# Reading the interface between a minibinder and UbiE

An aspartate in a short loop marks this site on the ubiquinone/menaquinone biosynthesis C-methyltransferase UbiE. It lies between two helical stretches, with both hydrophobic side chains and other acidic residues for neighbors.

Target sequence: MRVRESGMPEQLYWESLFDIDLIMEKMDISKDIDLLVEFGSGYGTFTIPSAGRINGKIIALDIDLEMLKIVNSQLDSNNIKNVTCHNRDFITEGTGVKDSSVDYVMLFNILHHSKPQEILNESYRILKFNGRIGIIHWNYDSTTPRGPNMSIRPKPEDLIKLVQTIGFKLKKEDLVNLPPYHYGIIAYK

Starting minibinder, 65 residues: MPDLSAMTDEELFFYIVLSFRQDPNLSRATLGAFLQAMRDKGMLVTPPQKMLYERAKRAYDKRPR

Co-folded model of the target and the binder:
């Protein structure tokens, strides 16, 4: 019997597709982060684990109010105090965050969006000098169990070029390997 | 803890995933039981199984005795 055909909740299945602990470690989610902004928090799959790994605070943004209700419920049940959720269309409204105030911008599974440059420009604006973005995407592989349609799925090399065009610097040219289904990119302001 | 050996492979897989979601500080004993149950059932074949096993193993190795 396939996992999805068992009737498992979609959130639990979604979360089963990520090695969340490895991702937190390899994507440099560390105690030195004072302020982290997450674009598109979804179920809070990465929000909740990140909150426990940093000393600072998280601003979690999502346009979907029902997703933020799920996140807030999990924050309450886990007694997490360092996350604030904002229902916001960050493409048209920006983040509402001050220039050069953020240590880490989390861009996990978001840059297949039709206007990725808008997201990256806003990320660049709010990051402190030497602050960083962390990007995760599904491998460019039609056999992944989830991910954007291959016609809109970013290729890693195209994402790197876009990130550099915005003005970010990569200190390590290699992609972060996030087996079995993902890769990561870390880039600095 | 329920009897892990009585679960199907799918039940055990998602029981472990749910356990991680609900408690970020699963005990060494619990993680050890998960690892043993997966090995006993041969749940080291598919990419999701391998990933879950490695996740549990890393957590186990980090837990104080």
């Amino acid at each position: 019997m396939r996992v999805r055909e068992s009737g498992m909740p979609e959130q639990l299945y979604w979360e089963s597709l990520f090695d969340i602990d490895l991702i937190m470690e390899k994507m440099d989610i560390s105690k030195d982060i004072d302020l982290l902004v997450e674009f598109g928090s979804g179920y809070g799959t990465f929000t909740i684990p990140s909150a426990g790994r940093i000393n600072g605070k998280i601003i979690a943004l999502d346009i979907d109010l029902e997703m933020l209700k799920i996140v807030n419920s999990q924050l309450d049940s886990n007694n997490i105090k360092n996350v604030t959720c904002h229902n916001r269309d960050f493409i048209t409204e920006g983040t509402g965050v001050k220039d050069s105030s953020v240590d880490y911008v989390m861009l996990f599974n978001i840059l297949h969006h039709s206007k990725p440059q808008e997201i990256l420009n806003e990320s660049y604006r709010i990051l402190k000098f030497n602050g960083r973005i962390g990007i995760i995407h599904w491998n460019y592989d039609s056999t992944t169990p989830r991910g954007p349609n291959m016609s809109i799925r970013p290729k890693p090399e195209d994402l790197i070029k876009l990130v550099q065009t915005i003005g970010f610097k990569l200190k390590k040219e290699d992609l972060v390997n996030l087996p079995p289904y993902h890769y990561g990119i870390i880039a600095y302001k | 803890m329920p009897d892990l050996s009585a679960m199907t492979d799918e039940e055990l897989f998602f029981y472990i995933v749910l356990s991680f979601r609900q408690d970020p500080n699963l005990s060494r004993a619990t993680l050890g039981a998960f690892l043993q149950a997966m090995r006993d059932k041969g749940m080291l074949v598919t990419p999701p199984q391998k990933m879950l096993y490695e996740r549990a193993k890393r957590a186990y190795d980090k837990r104080p005795r």

All structures and outcomes here came from computational prediction, so real binding may differ.

The starting binder met UbiE with helices 1 and 3. Each design made one mutation in the template, meaning the best binder up to that point, and was compared with it.

## Contacts on helices 3 and 1

R55H changed a helix 3 arginine that lay against the target's D21 and formed a salt bridge with it. The calculation strongly disfavored this design. No reliable binding pose emerged, probably because histidine, shorter and mostly neutral, could not replace the charge pair.

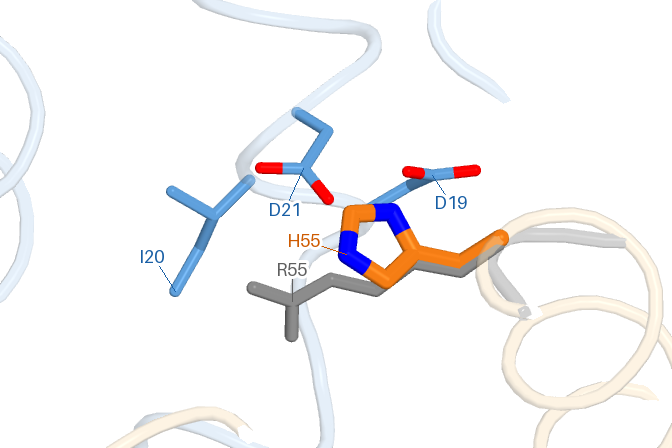
R55H near target D19, I20 and D21, with the old side chain gray, the new one orange and target residues blue. In every panel, a dashed line is a polar contact in that particular model; the description keeps to bonds found in a majority of the models.

On helix 1, F14I replaced a ring that nestled against UbiE's M8, L12 and Y13. It was heavily disfavored, and the binder could not be placed with confidence. Isoleucine is also hydrophobic, which suggests that this patch needed the size or flat shape of phenylalanine.

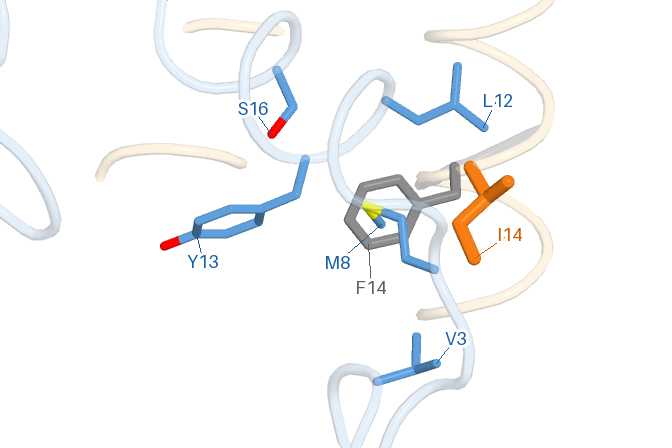
F14I among target V3, M8, L12, Y13 and S16.

P47H altered the helix 3 proline that rested on the target's P180. The calculation disfavored it by a wide margin and left the pose uncertain. Two proline rings can make a compact nonpolar contact, which a larger, polar histidine may have spoiled.

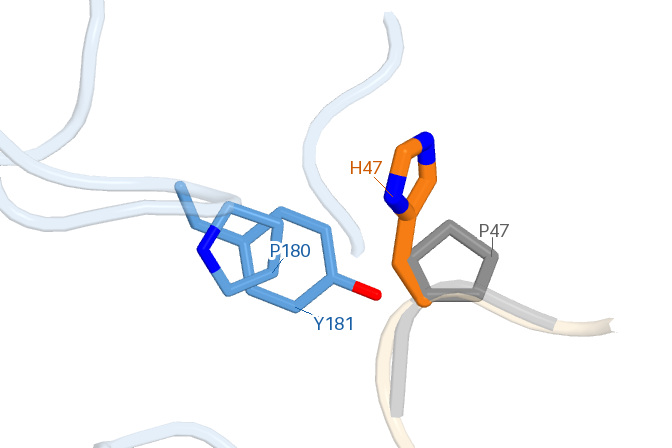
P47H beside target P180 and Y181.

R21E reversed the charge of a helix 1 arginine that lay along UbiE's E15, formed a salt bridge with it and hydrogen bonded to UbiE's Q74. This design was disfavored. The glutamate still touched E15, bringing like charges together. Repulsion and the lost polar bonds likely outweighed new packing of binder F14 against target S16 and binder R55 against target D19.

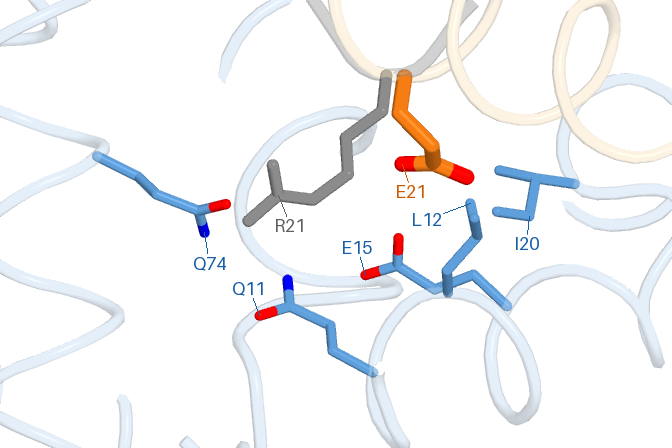
R21E with target E15, Q74 and nearby residues.

F20H exchanged a helix 1 phenylalanine that only grazed the target's D21. The calculation favored it, and it became the template. Histidine made equally little contact with D21, while binder F14 gained contact with target S16. A polar ring may suit an acidic neighbor better, but the contacts did not clearly explain the gain.

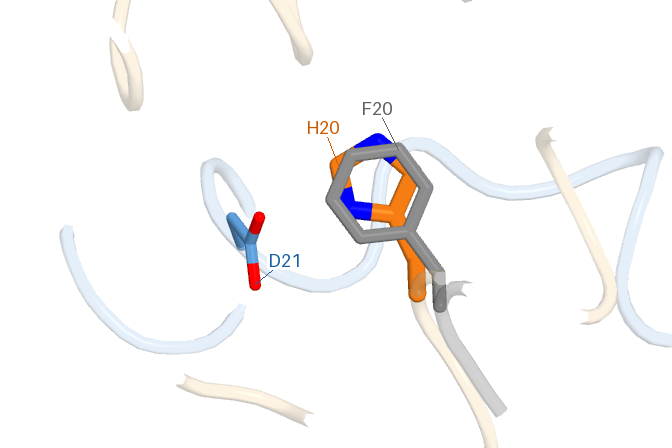
F20H next to target D21.

P47W put tryptophan in place of the proline lying against UbiE's P180. It was strongly disfavored, with no dependable pose. Both histidine and tryptophan had now fared badly here, so the position may have had little room, or relied on proline's constraint of the backbone.

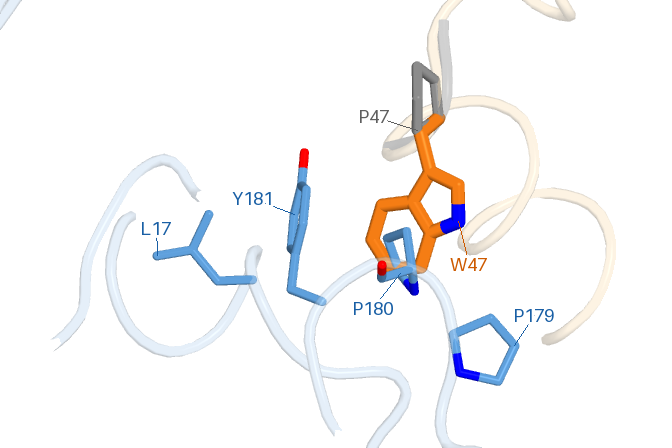
P47W with target L17, P179, P180 and Y181.

R21N shortened the arginine that engaged the target's E15 and Q74, and removed its charge. This mutation was favored and joined H20 in the template. Asparagine hydrogen bonded to E15, giving up the salt bridge and the Q74 bond. The charge pair was apparently dispensable, perhaps because a short amide loses less freedom on binding than a long arginine, while avoiding glutamate's repulsion.

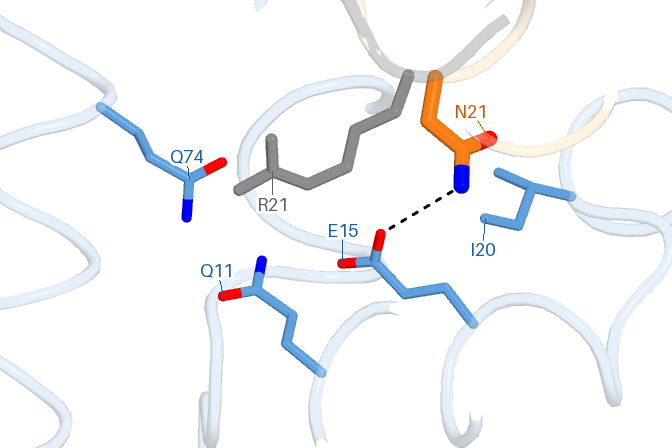
R21N with target Q11, E15, I20 and Q74.

## Helix 3 and the aspartate loop

M51F replaced a methionine that fitted against UbiE's F18, D19 and P180. The calculation strongly disfavored the change and found no convincing pose. Methionine can bend to fit where two target loops meet, whereas a broad, rigid ring probably could not.

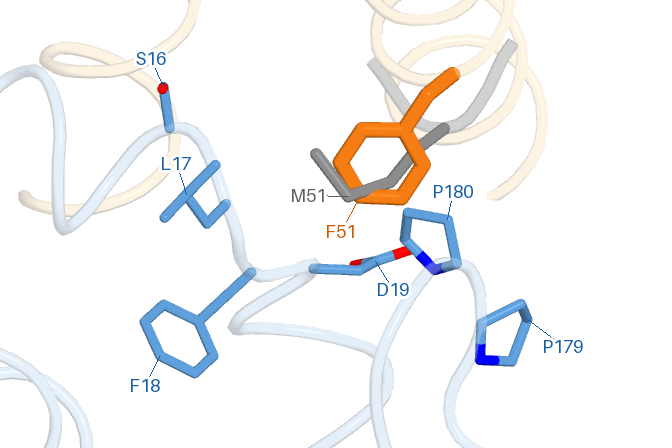
M51F near target L17, F18, D19 and P180.

R58W changed an arginine that formed a salt bridge with the target's loop aspartate, D19, and leaned on the target's L22. It was disfavored by a large margin, leaving the binder's placement unresolved. Tryptophan could in principle pack against leucine, but it offers an aspartate no positive charge, a plausible reason for the loss.

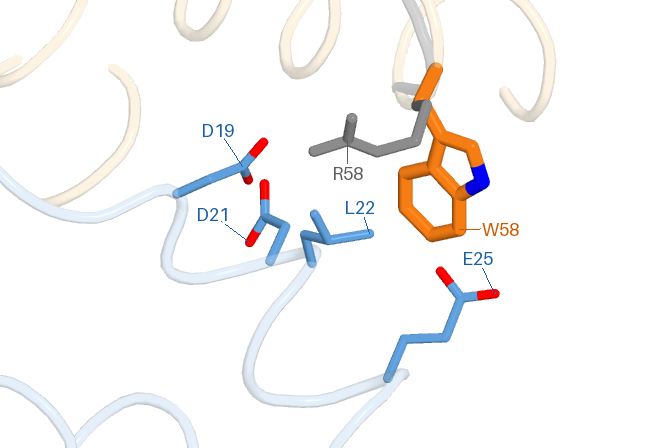
R58W facing target D19, D21, L22 and E25.

R55H was tried on the updated template, where the arginine touched UbiE's D19 and D21 and paired its charge with D21. Again the calculation heavily disfavored it, with no trustworthy pose. The helix 1 mutations apparently had not eased the need for a long, positive side chain here.

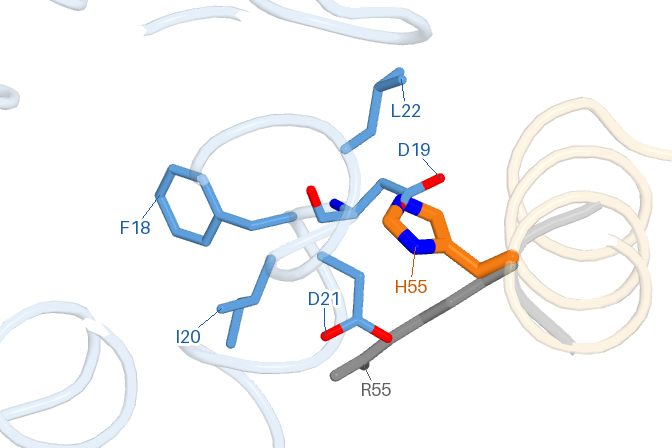
R55H alongside target residues F18 through L22.

## The face of helix 1

N21Y replaced the asparagine that hydrogen bonded to the target's E15. This design was strongly disfavored, and its pose was uncertain. Tyrosine can hydrogen bond too, but its hydroxyl sits beyond a bulky ring and probably could not reproduce the amide's geometry.

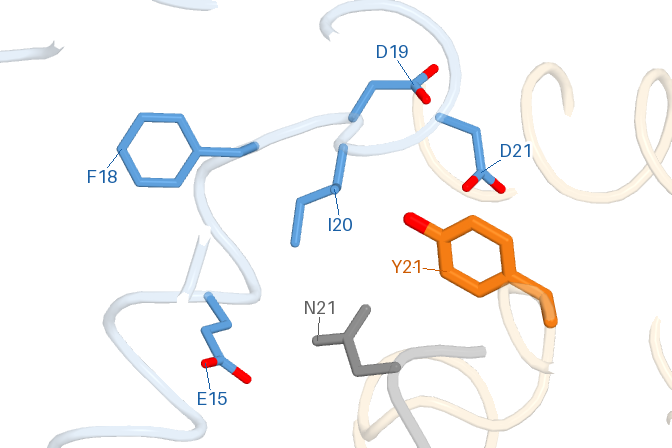
N21Y with target E15, F18, D19, I20 and D21.

F14E put a carboxylate where the ring now contacted UbiE's V3, M8, L12, Y13 and S16. The calculation sharply disfavored it and gave no reliable complex. Burying a charge in a largely nonpolar patch is costly, and together with F14I the result pointed to a need for a large hydrophobic ring.

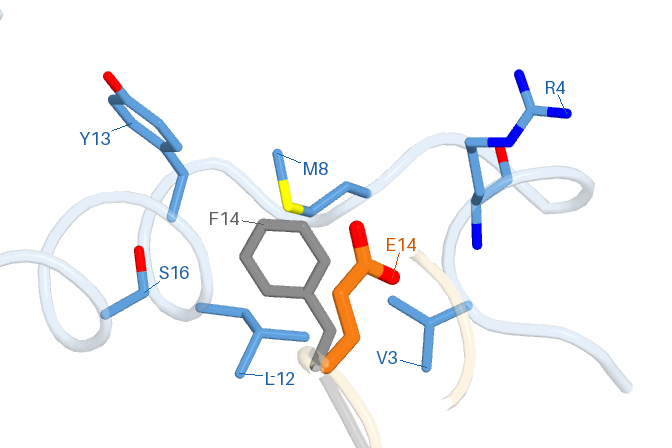
F14E among target V3, R4, M8, L12, Y13 and S16.

V17Y enlarged a valine seated against the target's L12 and S16. It was strongly disfavored. The binder adopted a different pose, in which tyrosine touched L12 but not S16. The shift suggests that the original arrangement had too little space for the ring.

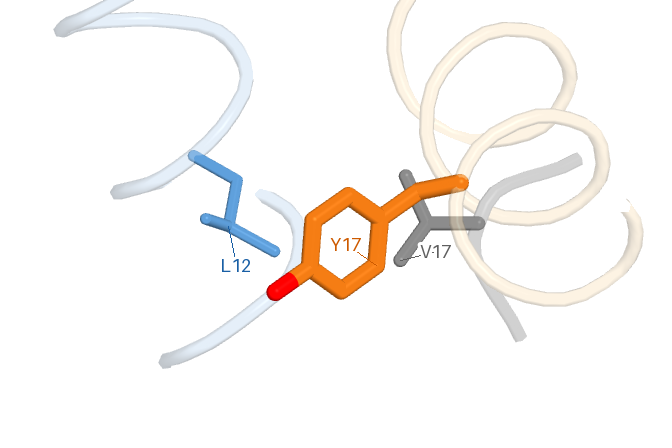
V17Y beside target L12.

L18I swapped a leucine that touched UbiE's L12 for its isomer. The calculation disfavored the swap. Isoleucine kept that contact, but binder V17 lost its own contact with L12, while binder R55 gained a salt bridge to target D19. Branching nearer the backbone may have disturbed the neighboring packing by more than the new charge pair repaid.

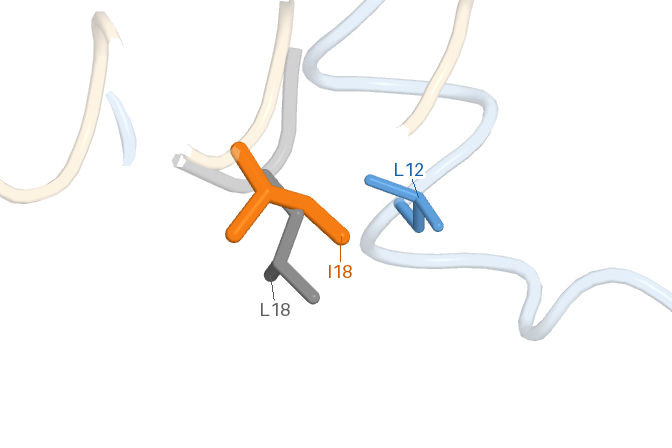
L18I next to target L12.

## Along helix 3

M51L put leucine in place of the methionine tucked against UbiE's F18, D19 and P180. This design was heavily disfavored, and the calculation could not settle on a pose. Leucine is close to methionine in size, so this result and M51F together suggested that an unbranched, flexible shape mattered as well as hydrophobicity.

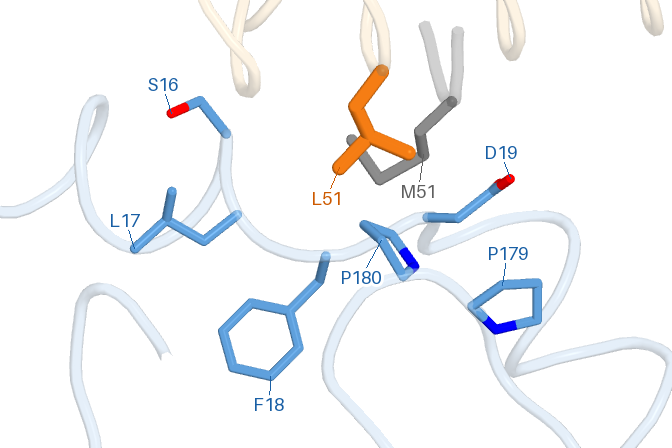
M51L near target L17, F18, D19 and P180.

P48L replaced a proline that just brushed the target's Y181. It was favored by the calculation and was carried into the template with H20 and N21. Leucine reached target L17, P180 and Y181, and binder H20 gained a hydrogen bond to target D21. The longer side chain likely filled an underused hydrophobic patch, though the new bond may also have contributed.

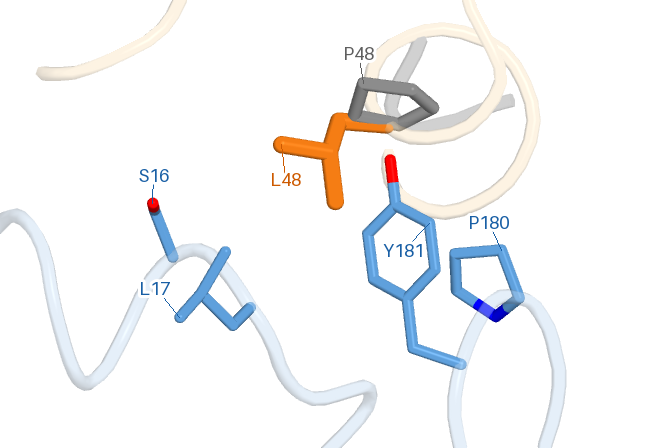
P48L with target S16, L17, P180 and Y181.

R58W was applied to this template, where the arginine still paired with UbiE's D19 and lay against its L22. The design was heavily disfavored and had no credible pose. The extra packing from binder L48 seemingly could not compensate for losing the arginine.

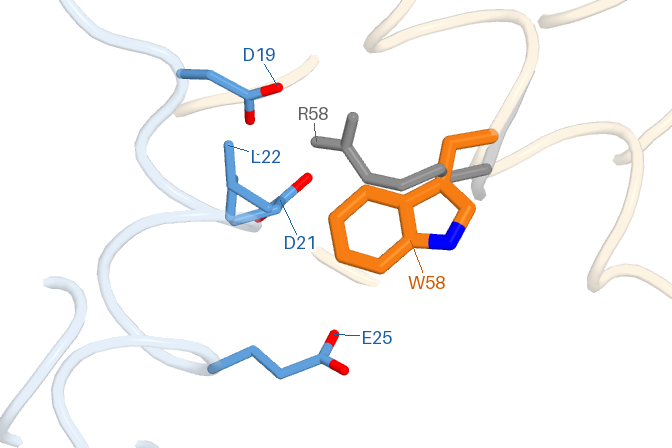
R58W near target D19, D21, L22 and E25.

R58M gave the same position, with its salt bridge to target D19 and contact with target L22, a flexible, uncharged chain. The calculation strongly disfavored it, and the pose was again unresolved. Methionine resembles arginine's nonpolar stem and lacks tryptophan's bulk, so the missing charged tip was the simplest explanation for both substitutions.

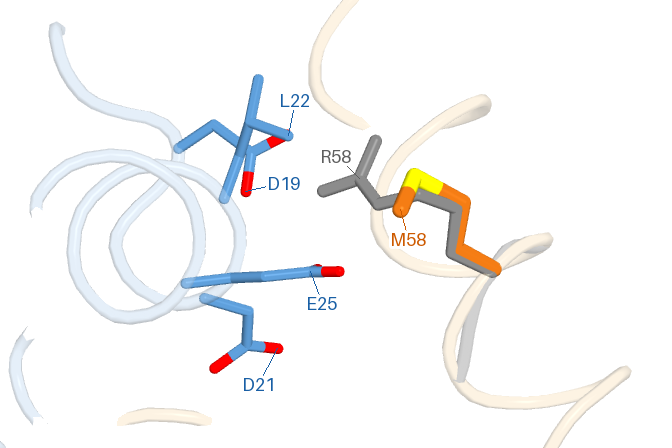
R58M facing target D19, D21, L22 and E25.

## The interface as a whole

The best design combined F20H, R21N and P48L. The calculation strongly favored it over the starting binder and predicted its interface with confidence.

Final sequence: MPDLSAMTDEELFFYIVLSHNQDPNLSRATLGAFLQAMRDKGMLVTPLQKMLYERAKRAYDKRPR

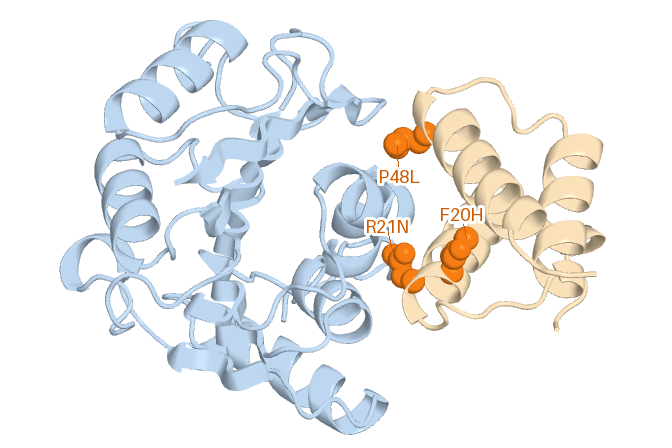
The final complex, with UbiE pale blue, the binder pale orange and the side chains from F20H, R21N and P48L as orange spheres.

On helix 1, the predictions favored closely fitted hydrophobic side chains around UbiE's L12: a large ring at binder position 14, a compact valine at 17 and leucine at 18. Beside them, modest polar residues did best, with binder H20 facing target D21 and binder N21 near target E15.

On helix 3, they favored proline at 47, leucine at 48 and flexible methionine at 51, together covering the target's L17, F18, P180 and Y181. Farther along, the acidic surface called for long, positive side chains, with binder R55 pairing with target D21 and binder R58 with target D19. Binder K62 also paired with target E25, and binder F13 touched target S16, but neither was varied.

The predictions argued against removing the arginine at 55 or 58, placing an acid at 14 or 21, and introducing aromatic rings at 17, 21, 47 or 51. Even hydrophobic swaps at 14, 18 and 51 were disfavored, so this site appeared to want a match in shape as well as in chemistry.